User: The target is a BrnT family toxin from Acidobacteriota: MKFTWDENKARKVKDEHKVEFDKIFDIFEDDFSLDIIDEKHSTPNETRFIIVGLTAEYGLIHLVYTMPSDEEIHFITARKAGKFYVEQYEENIRRT

The starting nanobody is: QVQLQESGGGLVQAGESLRLSCAASGGTVIILSMGWFRQAPGKEREFVASINLLGKTSYAMDFVKGRFTISRDNSKNTLYLQMNSLKPEDTAVYYCAAAGSWRVPRRESEYNYWGQGTQVTVSS

Modelled complex:
């Protein structure tokens, strides 16, 4: 699995959201993650995904990504999860 | 449309091994987790094992984990189940399933796509 991103976007996300893309790879190992298709921002040629999951560095993160192939995850943006997603994440833990 | 095709089933004697395969094909939907389920005659379908794109696994019951190994080849979009030391009680139709979750789901309701199944029969 290869993780990629646009370096200008990564710098903007670090400055604005205080999240470094290279410190959140463990989000994909969270047993209680929320996995959502971002239908509003998806196109026929590019599906956008959302994962809400725990990271060691930042706690609960909301990450937007695409998958150009099944061997590549391309990060679009990330931020600390807002209240709505924190509540949904906690509910998901109770169901599991 | 995602399509799943199982193969590798058949008739074997107790103590022998089989490897099941499941080829995934079709649309633009990303398969993040894949799993194996089985259904013996007169029983409900039960979870066997699952794996995600990063190689994280989940296994039903400890005795299955000791004899069965799930794996996947991401470059071929193919799921495998290596079944060793087969017993007559392993006789079932084995189903491949796929989900859009990085979690490695154990419940069949969490799987969105299903194959038609392959018969495994283990004789004494």
């Amino acid at each position: 699995m290869k993780f990629t991103w646009d370096e200008n976007k990564a710098r903007k996300v670090k400055d604005e959201h205080k999240v470094e893309f290279d410190k959140i790879f463990d989000i994909f190992e969270d047993d209680f993650s929320l996995d959502i298709i971002d239908e509003k921002h998806s196109t026929p040629n590019e599906t956008r995904f959302i994962i809400v999951g725990l990271t060691a560095e930042y706690g609960l993160i909301h990450l937007v990504y695409t998958m150009p192939s099944d061997e590549e995850i391309h990060f679009i943006t990330a931020r600390k999860a807002g209240k709505f997603y924190v509540e949904q994440y906690e509910e998901n833990i109770r169901r599991t | 449309q995602v399509q799943l095709q199982e193969s590798g089933g058949g008739l074997v004697q107790a103590g022998e091994s089989l490897r099941l395969s499941c080829a995934a094909s079709g649309g633009t939907v990303i398969i993040l987790s894949m799993g194996w389920f089985r259904q013996a005659p007169g029983k409900e379908r039960e979870f066997v094992a699952s794996i995600n794109l990063l190689g994280k696994t989940s296994y039903a019951m400890d005795f299955v984990k000791g004899r069965f190994t799930i794996s996947r080849d991401n470059s071929k979009n193919t799921l495998y189940l290596q079944m060793n030391s087969l017993k007559p009680e392993d006789t079932a139709v084995y189903y491949c399933a796929a989900a859009g979750s990085w979690r490695v789901p154990r419940r069949e309701s969490e799987y969105n796509y299903w194959g038609q199944g392959t018969q495994v029969t283990v004789s004494s």

How does it sit?

Model: All structures and binding effects here come from computation, not measurement. Numbering runs sequentially along each chain. In CDR3, W102 nestles against target F28, I51, M67 and I73, while S101 and R103 hydrogen-bond to the strand region around target S33 and D35. CDR1 and CDR2 add hydrophobic contacts, and binder K56 forms a salt bridge with target D31.

User: The first trial is L53K in CDR2, where leucine rests on target M67. Would the variant bind less well than the starting design?

Model: No, it is predicted to bind far better and becomes the reference, the design that further substitutions build on. K53 forms a salt bridge with target D70, so this acidic loop probably suits a positive charge better than a hydrocarbon.

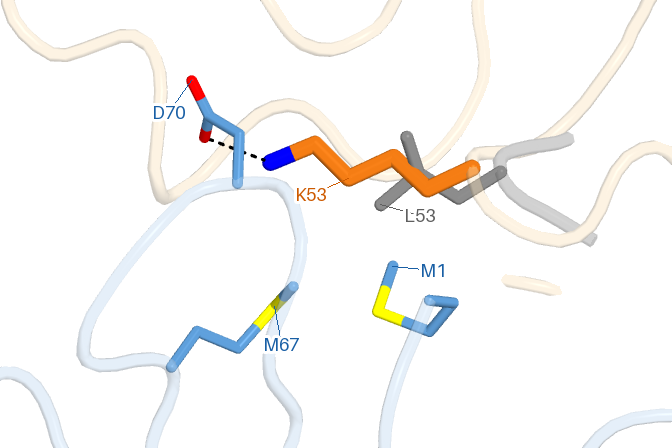
L53K near target M1, M67 and D70, with the old side chain gray, the new one orange and target residues blue. The close-ups each come from a single predicted structure, whose polar contacts are dashed; a bond that most other predictions lack is treated as absent in the text.

User: V29 in CDR1 touches target F49, and G100 in CDR3 grazes target D35. How does V29I with G100P compare in affinity?

Model: It outperforms the reference in prediction, and both substitutions carry forward. I29 lies against target M67, S69 and D70, while P100 brushes D35 and I37. Extra reach or a stiffer CDR3 could explain the gain.

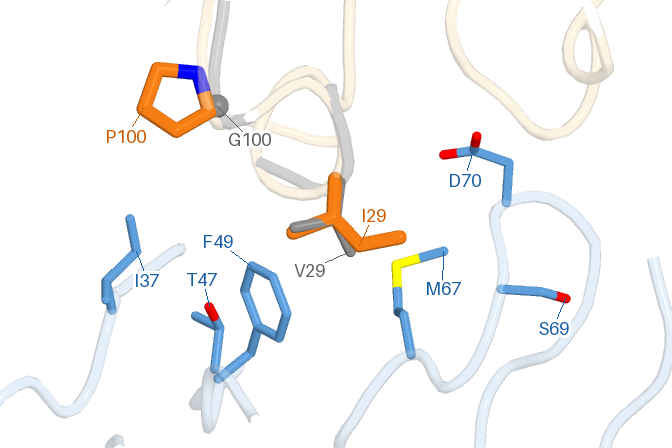
V29I and G100P near target I37, F49, M67, S69 and D70.

User: K53 pairs with target D70; R103 lies on target D31, F32 and S33, bonding to the S33 backbone. Is K53R with R103K a gain or a loss?

Model: A large predicted loss, with no dependable binding arrangement. Both charges are preserved, so side-chain shape or hydrogen bonding presumably matters at one or both sites.

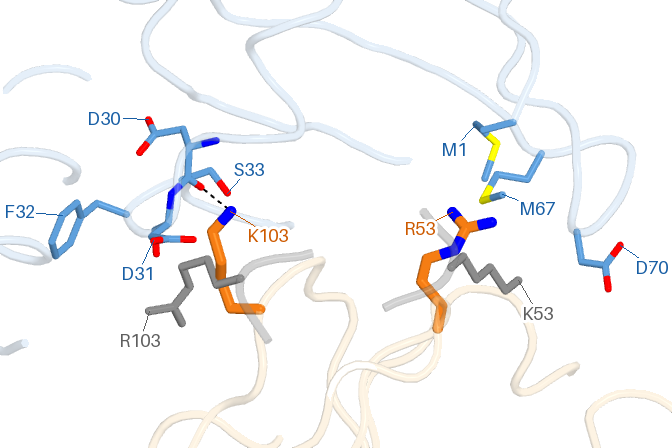
K53R and R103K near target D31, F32, S33 and D70.

User: I29 contacts target M67, S69 and D70, and I30 contacts target I37 and F49. Would I29L with I30L bind less well?

Model: Yes, much less well, as modelled. L30 keeps both partners, but L29 retains only D70. Binder K53 stops resting against D70, although CDR2 picks up target M1 and F3. Different branching may shift both loops.

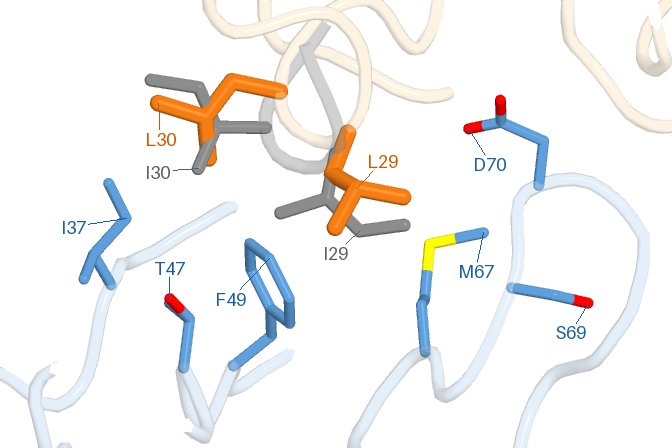
I29L and I30L near target I37, F49, M67, S69 and D70.

User: S101 hydrogen-bonds to target D35, and R103 to the target's S33 backbone. How does S101G with R103K compare?

Model: Its predicted affinity falls far short, and its placement is uncertain. Glycine lacks serine's hydroxyl and lysine lacks arginine's broad guanidinium group; either might loosen CDR3.

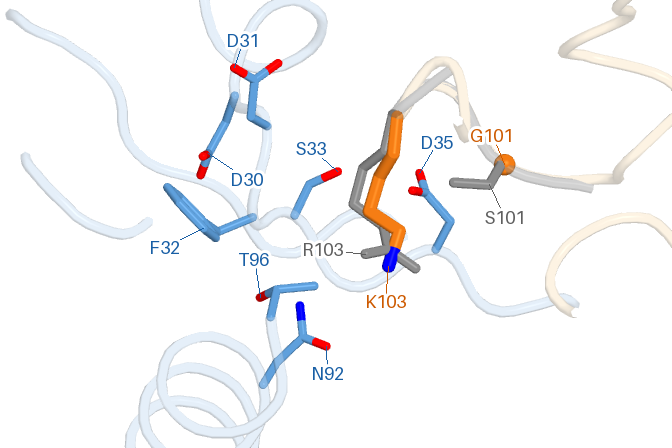
S101G and R103K near target D31, F32, S33 and D35.

User: P100 skims target D35 and I37. W102 sits among target F28, M67 and I73, hydrogen-bonding to Y65 and, through its backbone, D35. Is P100Y with W102K a gain or a loss?

Model: A heavy computed loss, with no reliable fit. Putting a charge where a large ring meets hydrophobic residues is the likely problem, though tyrosine may contribute.

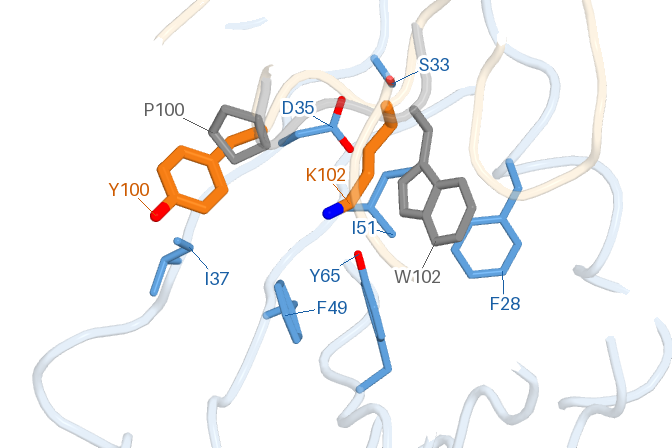
P100Y and W102K overlaid on the reference pose, near target F28, D35, I37 and Y65.

User: L32 lightly touches target Y65 and M67, and R103 covers target D31 to S33. Would L32D with R103Y bind less well?

Model: Yes, far less well in prediction, and no clear pose emerges. Adding a negative charge while removing a positive one plausibly suits this acidic surface poorly.

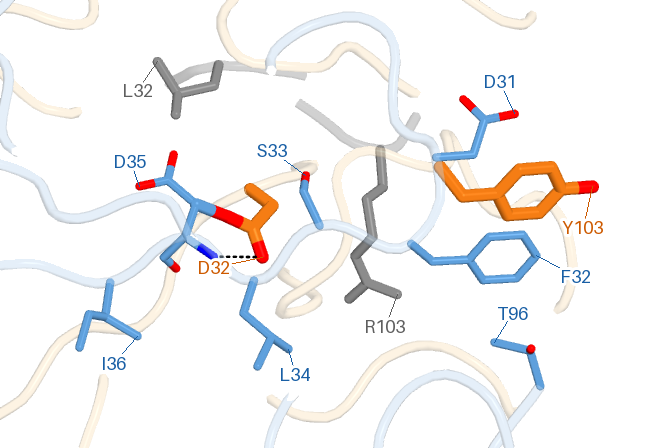
L32D and R103Y near target D31, F32, S33 and D35.

User: How does I29S with I30V compare, replacing the isoleucines on the target's M67 to D70 loop and its I37 and F49?

Model: It is expected to fall well below the reference. S29 only grazes target T47 and F49, V30 keeps just I37, and binder K53 again lies less closely against D70. The smaller side chains probably cover too little surface.

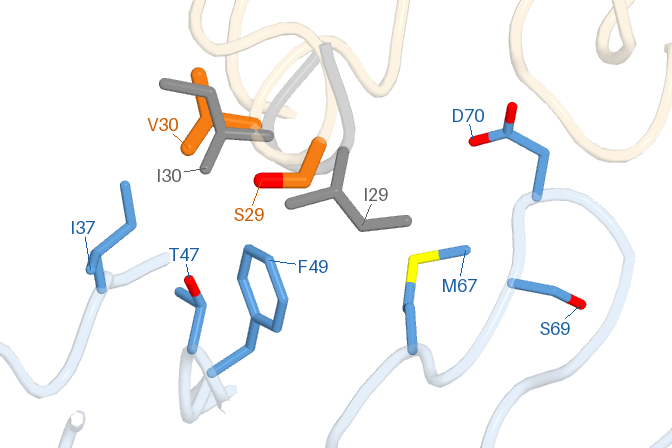
I29S and I30V near target I37, T47, F49 and D70.

User: S101 bonds to target D35, while R107 hardly reaches target R95 and T96. Is S101W with R107K a gain or a loss?

Model: A large loss, according to the predictions. W101 touches D35 without the hydrogen bond, and K107 brushes R95. CDR1 also loses target S69, D70 and I37, suggesting that the bulky ring displaces the binder.

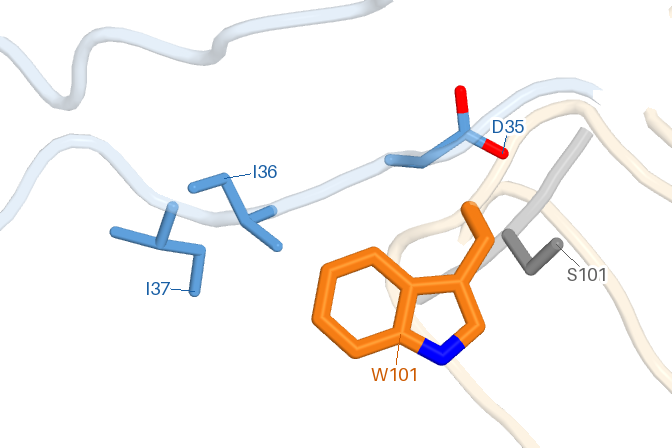
S101W near target D35, I36 and I37.

User: P100 has only faint contact with target D35 and I37, and P105 has no lasting target contact. Would P100R with P105G bind less well?

Model: No, it is predicted to bind better, and both substitutions join the reference. R100 leans on target I37, while G105 stays clear. Binder L32 gains target F49, and R103 gains a salt bridge with target D35 while easing off S33. Longer reach or a freer loop may let CDR3 settle; neither substitution is tested alone.

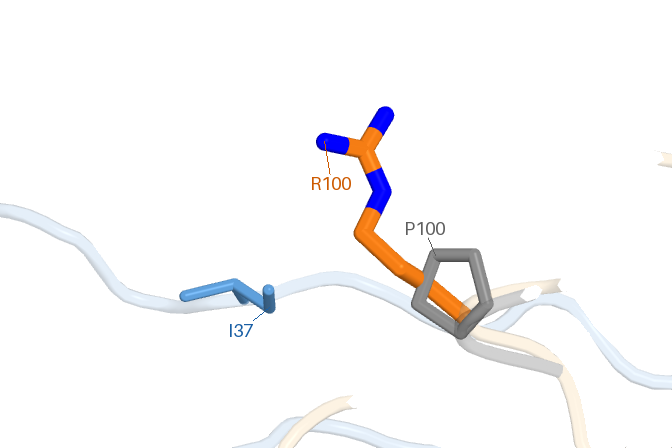
P100R beside target I37.

User: I29 still lies on target M67, S69 and D70, and I30 on target I37 and F49. How does I29L with I30D compare?

Model: Its modelled affinity falls far short. L29 contacts F49 and M67, and binder L32 loses F49. D30 keeps isoleucine's partners, but a charge against them is probably costly, despite a new hydrogen bond from binder R107 to the target's T96 backbone.

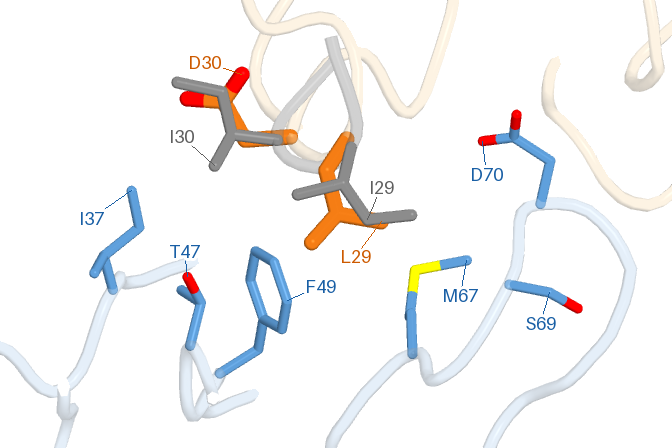
I29L and I30D near target I37, F49, M67 and D70.

User: I30 and L32 both touch target F49. Is I30Y with L32F a gain or a loss?

Model: A large predicted loss, without a trustworthy pose. Two added rings may crowd this patch, though no contacts are available to confirm that.

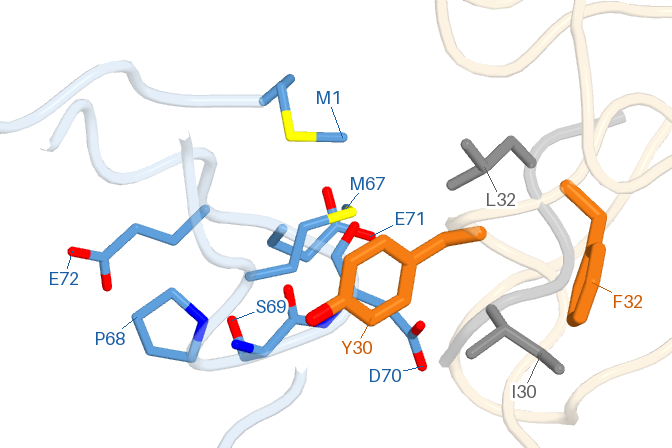
I30Y and L32F overlaid on the reference pose, near target M67, S69 and D70.

User: In CDR2, N52 just reaches target F28, and L54 rests on target M1 and F28. Would N52L with L54V bind less well?

Model: Yes, predicted binding is much weaker and the placement doubtful. Valine has less reach, and losing asparagine's polar group could unsettle the loop.

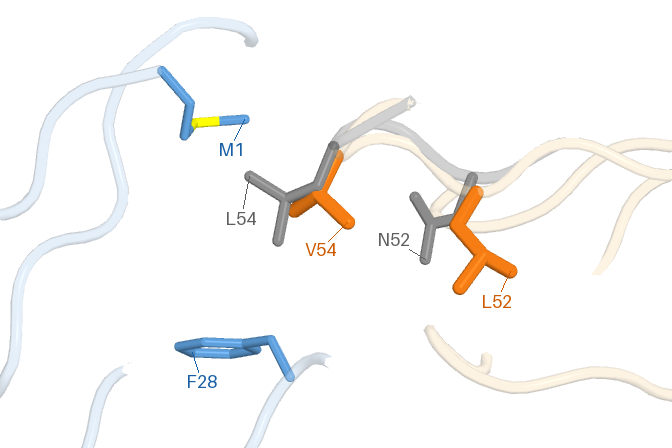
N52L and L54V overlaid on the reference pose, near target M1 and F28.

User: How does I29V with I30F compare, given that I29 meets the target's D70 loop and I30 its I37 and F49?

Model: It matches the reference closely in predicted affinity and is not adopted. V29 moves to target F49, and F30 spans I37, T47 and F49. Binder N52 bonds to the target's F28 backbone and K53 gains M1 and M67, while L32 loses F49 and W102 loses M67. These changes seem to balance.

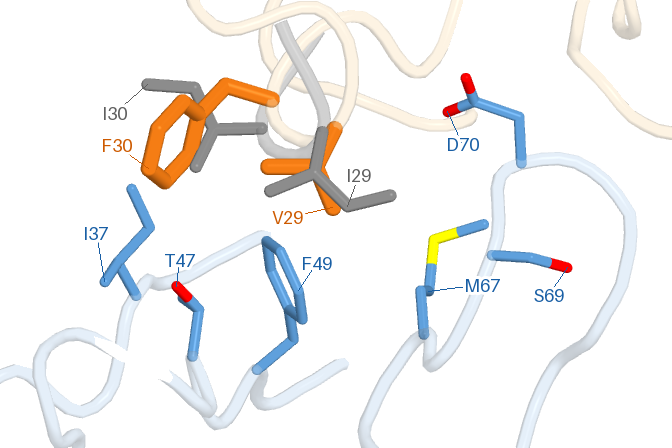
I29V and I30F near target I37, T47, F49 and M67.

User: I30 covers target I37 and F49, and N52 grazes target F28. Is I30V with N52L a gain or a loss?

Model: A steep computed loss, with no settled orientation. Each substitution appears in another poor pairing, so either could be responsible.

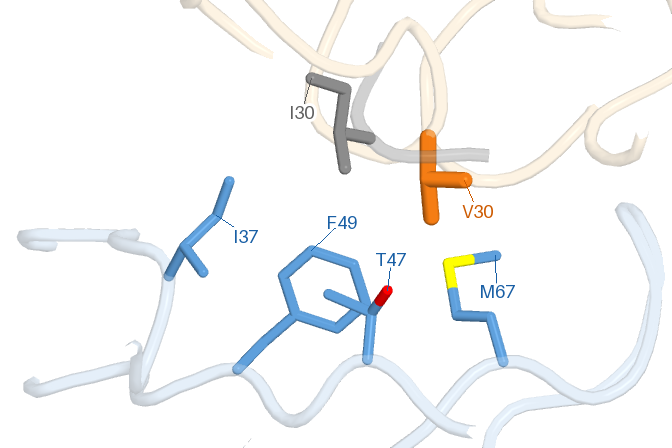
I30V near target I37, T47, F49 and M67.

User: R103 lies on target D31 and F32, bonds to the S33 backbone and pairs with D35. Would R103P bind less well?

Model: Yes, far less well in prediction, with no convincing pose. This substitution stands alone, so the loss belongs to position 103. Proline removes the charge and hydrogen-bond donors, and may also distort the backbone beside W102.

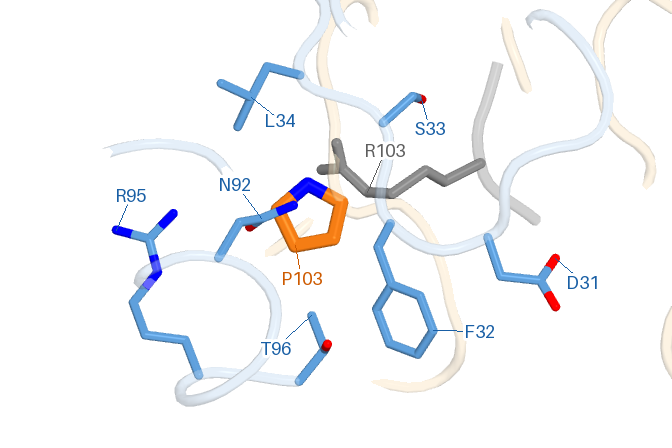
R103P overlaid on the reference pose, near target D31, F32 and S33.

User: Which design is best overall?

Model: The one carrying V29I, L53K, G100R and P105G, with a confidently modelled interface and predicted binding far better than the start: QVQLQESGGGLVQAGESLRLSCAASGGTIIILSMGWFRQAPGKEREFVASINKLGKTSYAMDFVKGRFTISRDNSKNTLYLQMNSLKPEDTAVYYCAAARSWRVGRRESEYNYWGQGTQVTVSS

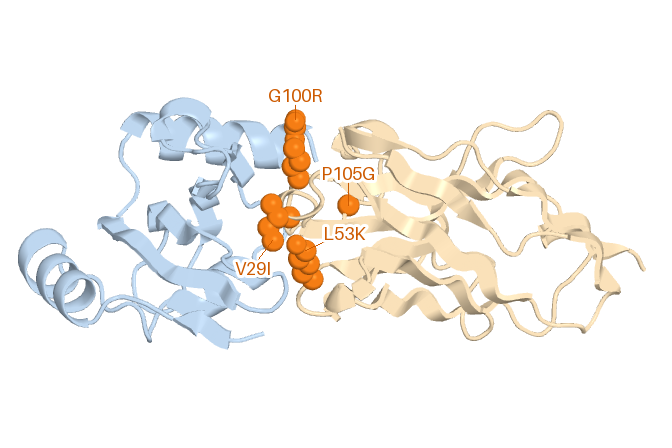
The final complex, with the target pale blue, the binder pale orange and side chains differing from the start as orange spheres.

User: What does this target want from a binder?

Model: The predictions favor a hydrophobic core edged by positive charges. Binder W102 supplies a large ring against target F28, I51, M67 and I73, with small, polar S101 bonding to target D35. Binder K53 pairs with target D70, K56 with D31, and R103 with D35; only positions 53 and 103 have support from single substitutions.

Hydrophobic side chains suit binder positions 29, 30, 32 and 54, which cover target M67, I37, F49 and F28. Isoleucines at 29 and 30 do well, as does valine with phenylalanine, and R100 adds contact with target I37.

The predictions disfavor every tested replacement of R103. With less certainty, because the substitutions come in pairs, they also argue against acidic residues in CDR1, glycine or tryptophan at 101, leucine at 29 or 52, valine at 30, and a charge in place of W102.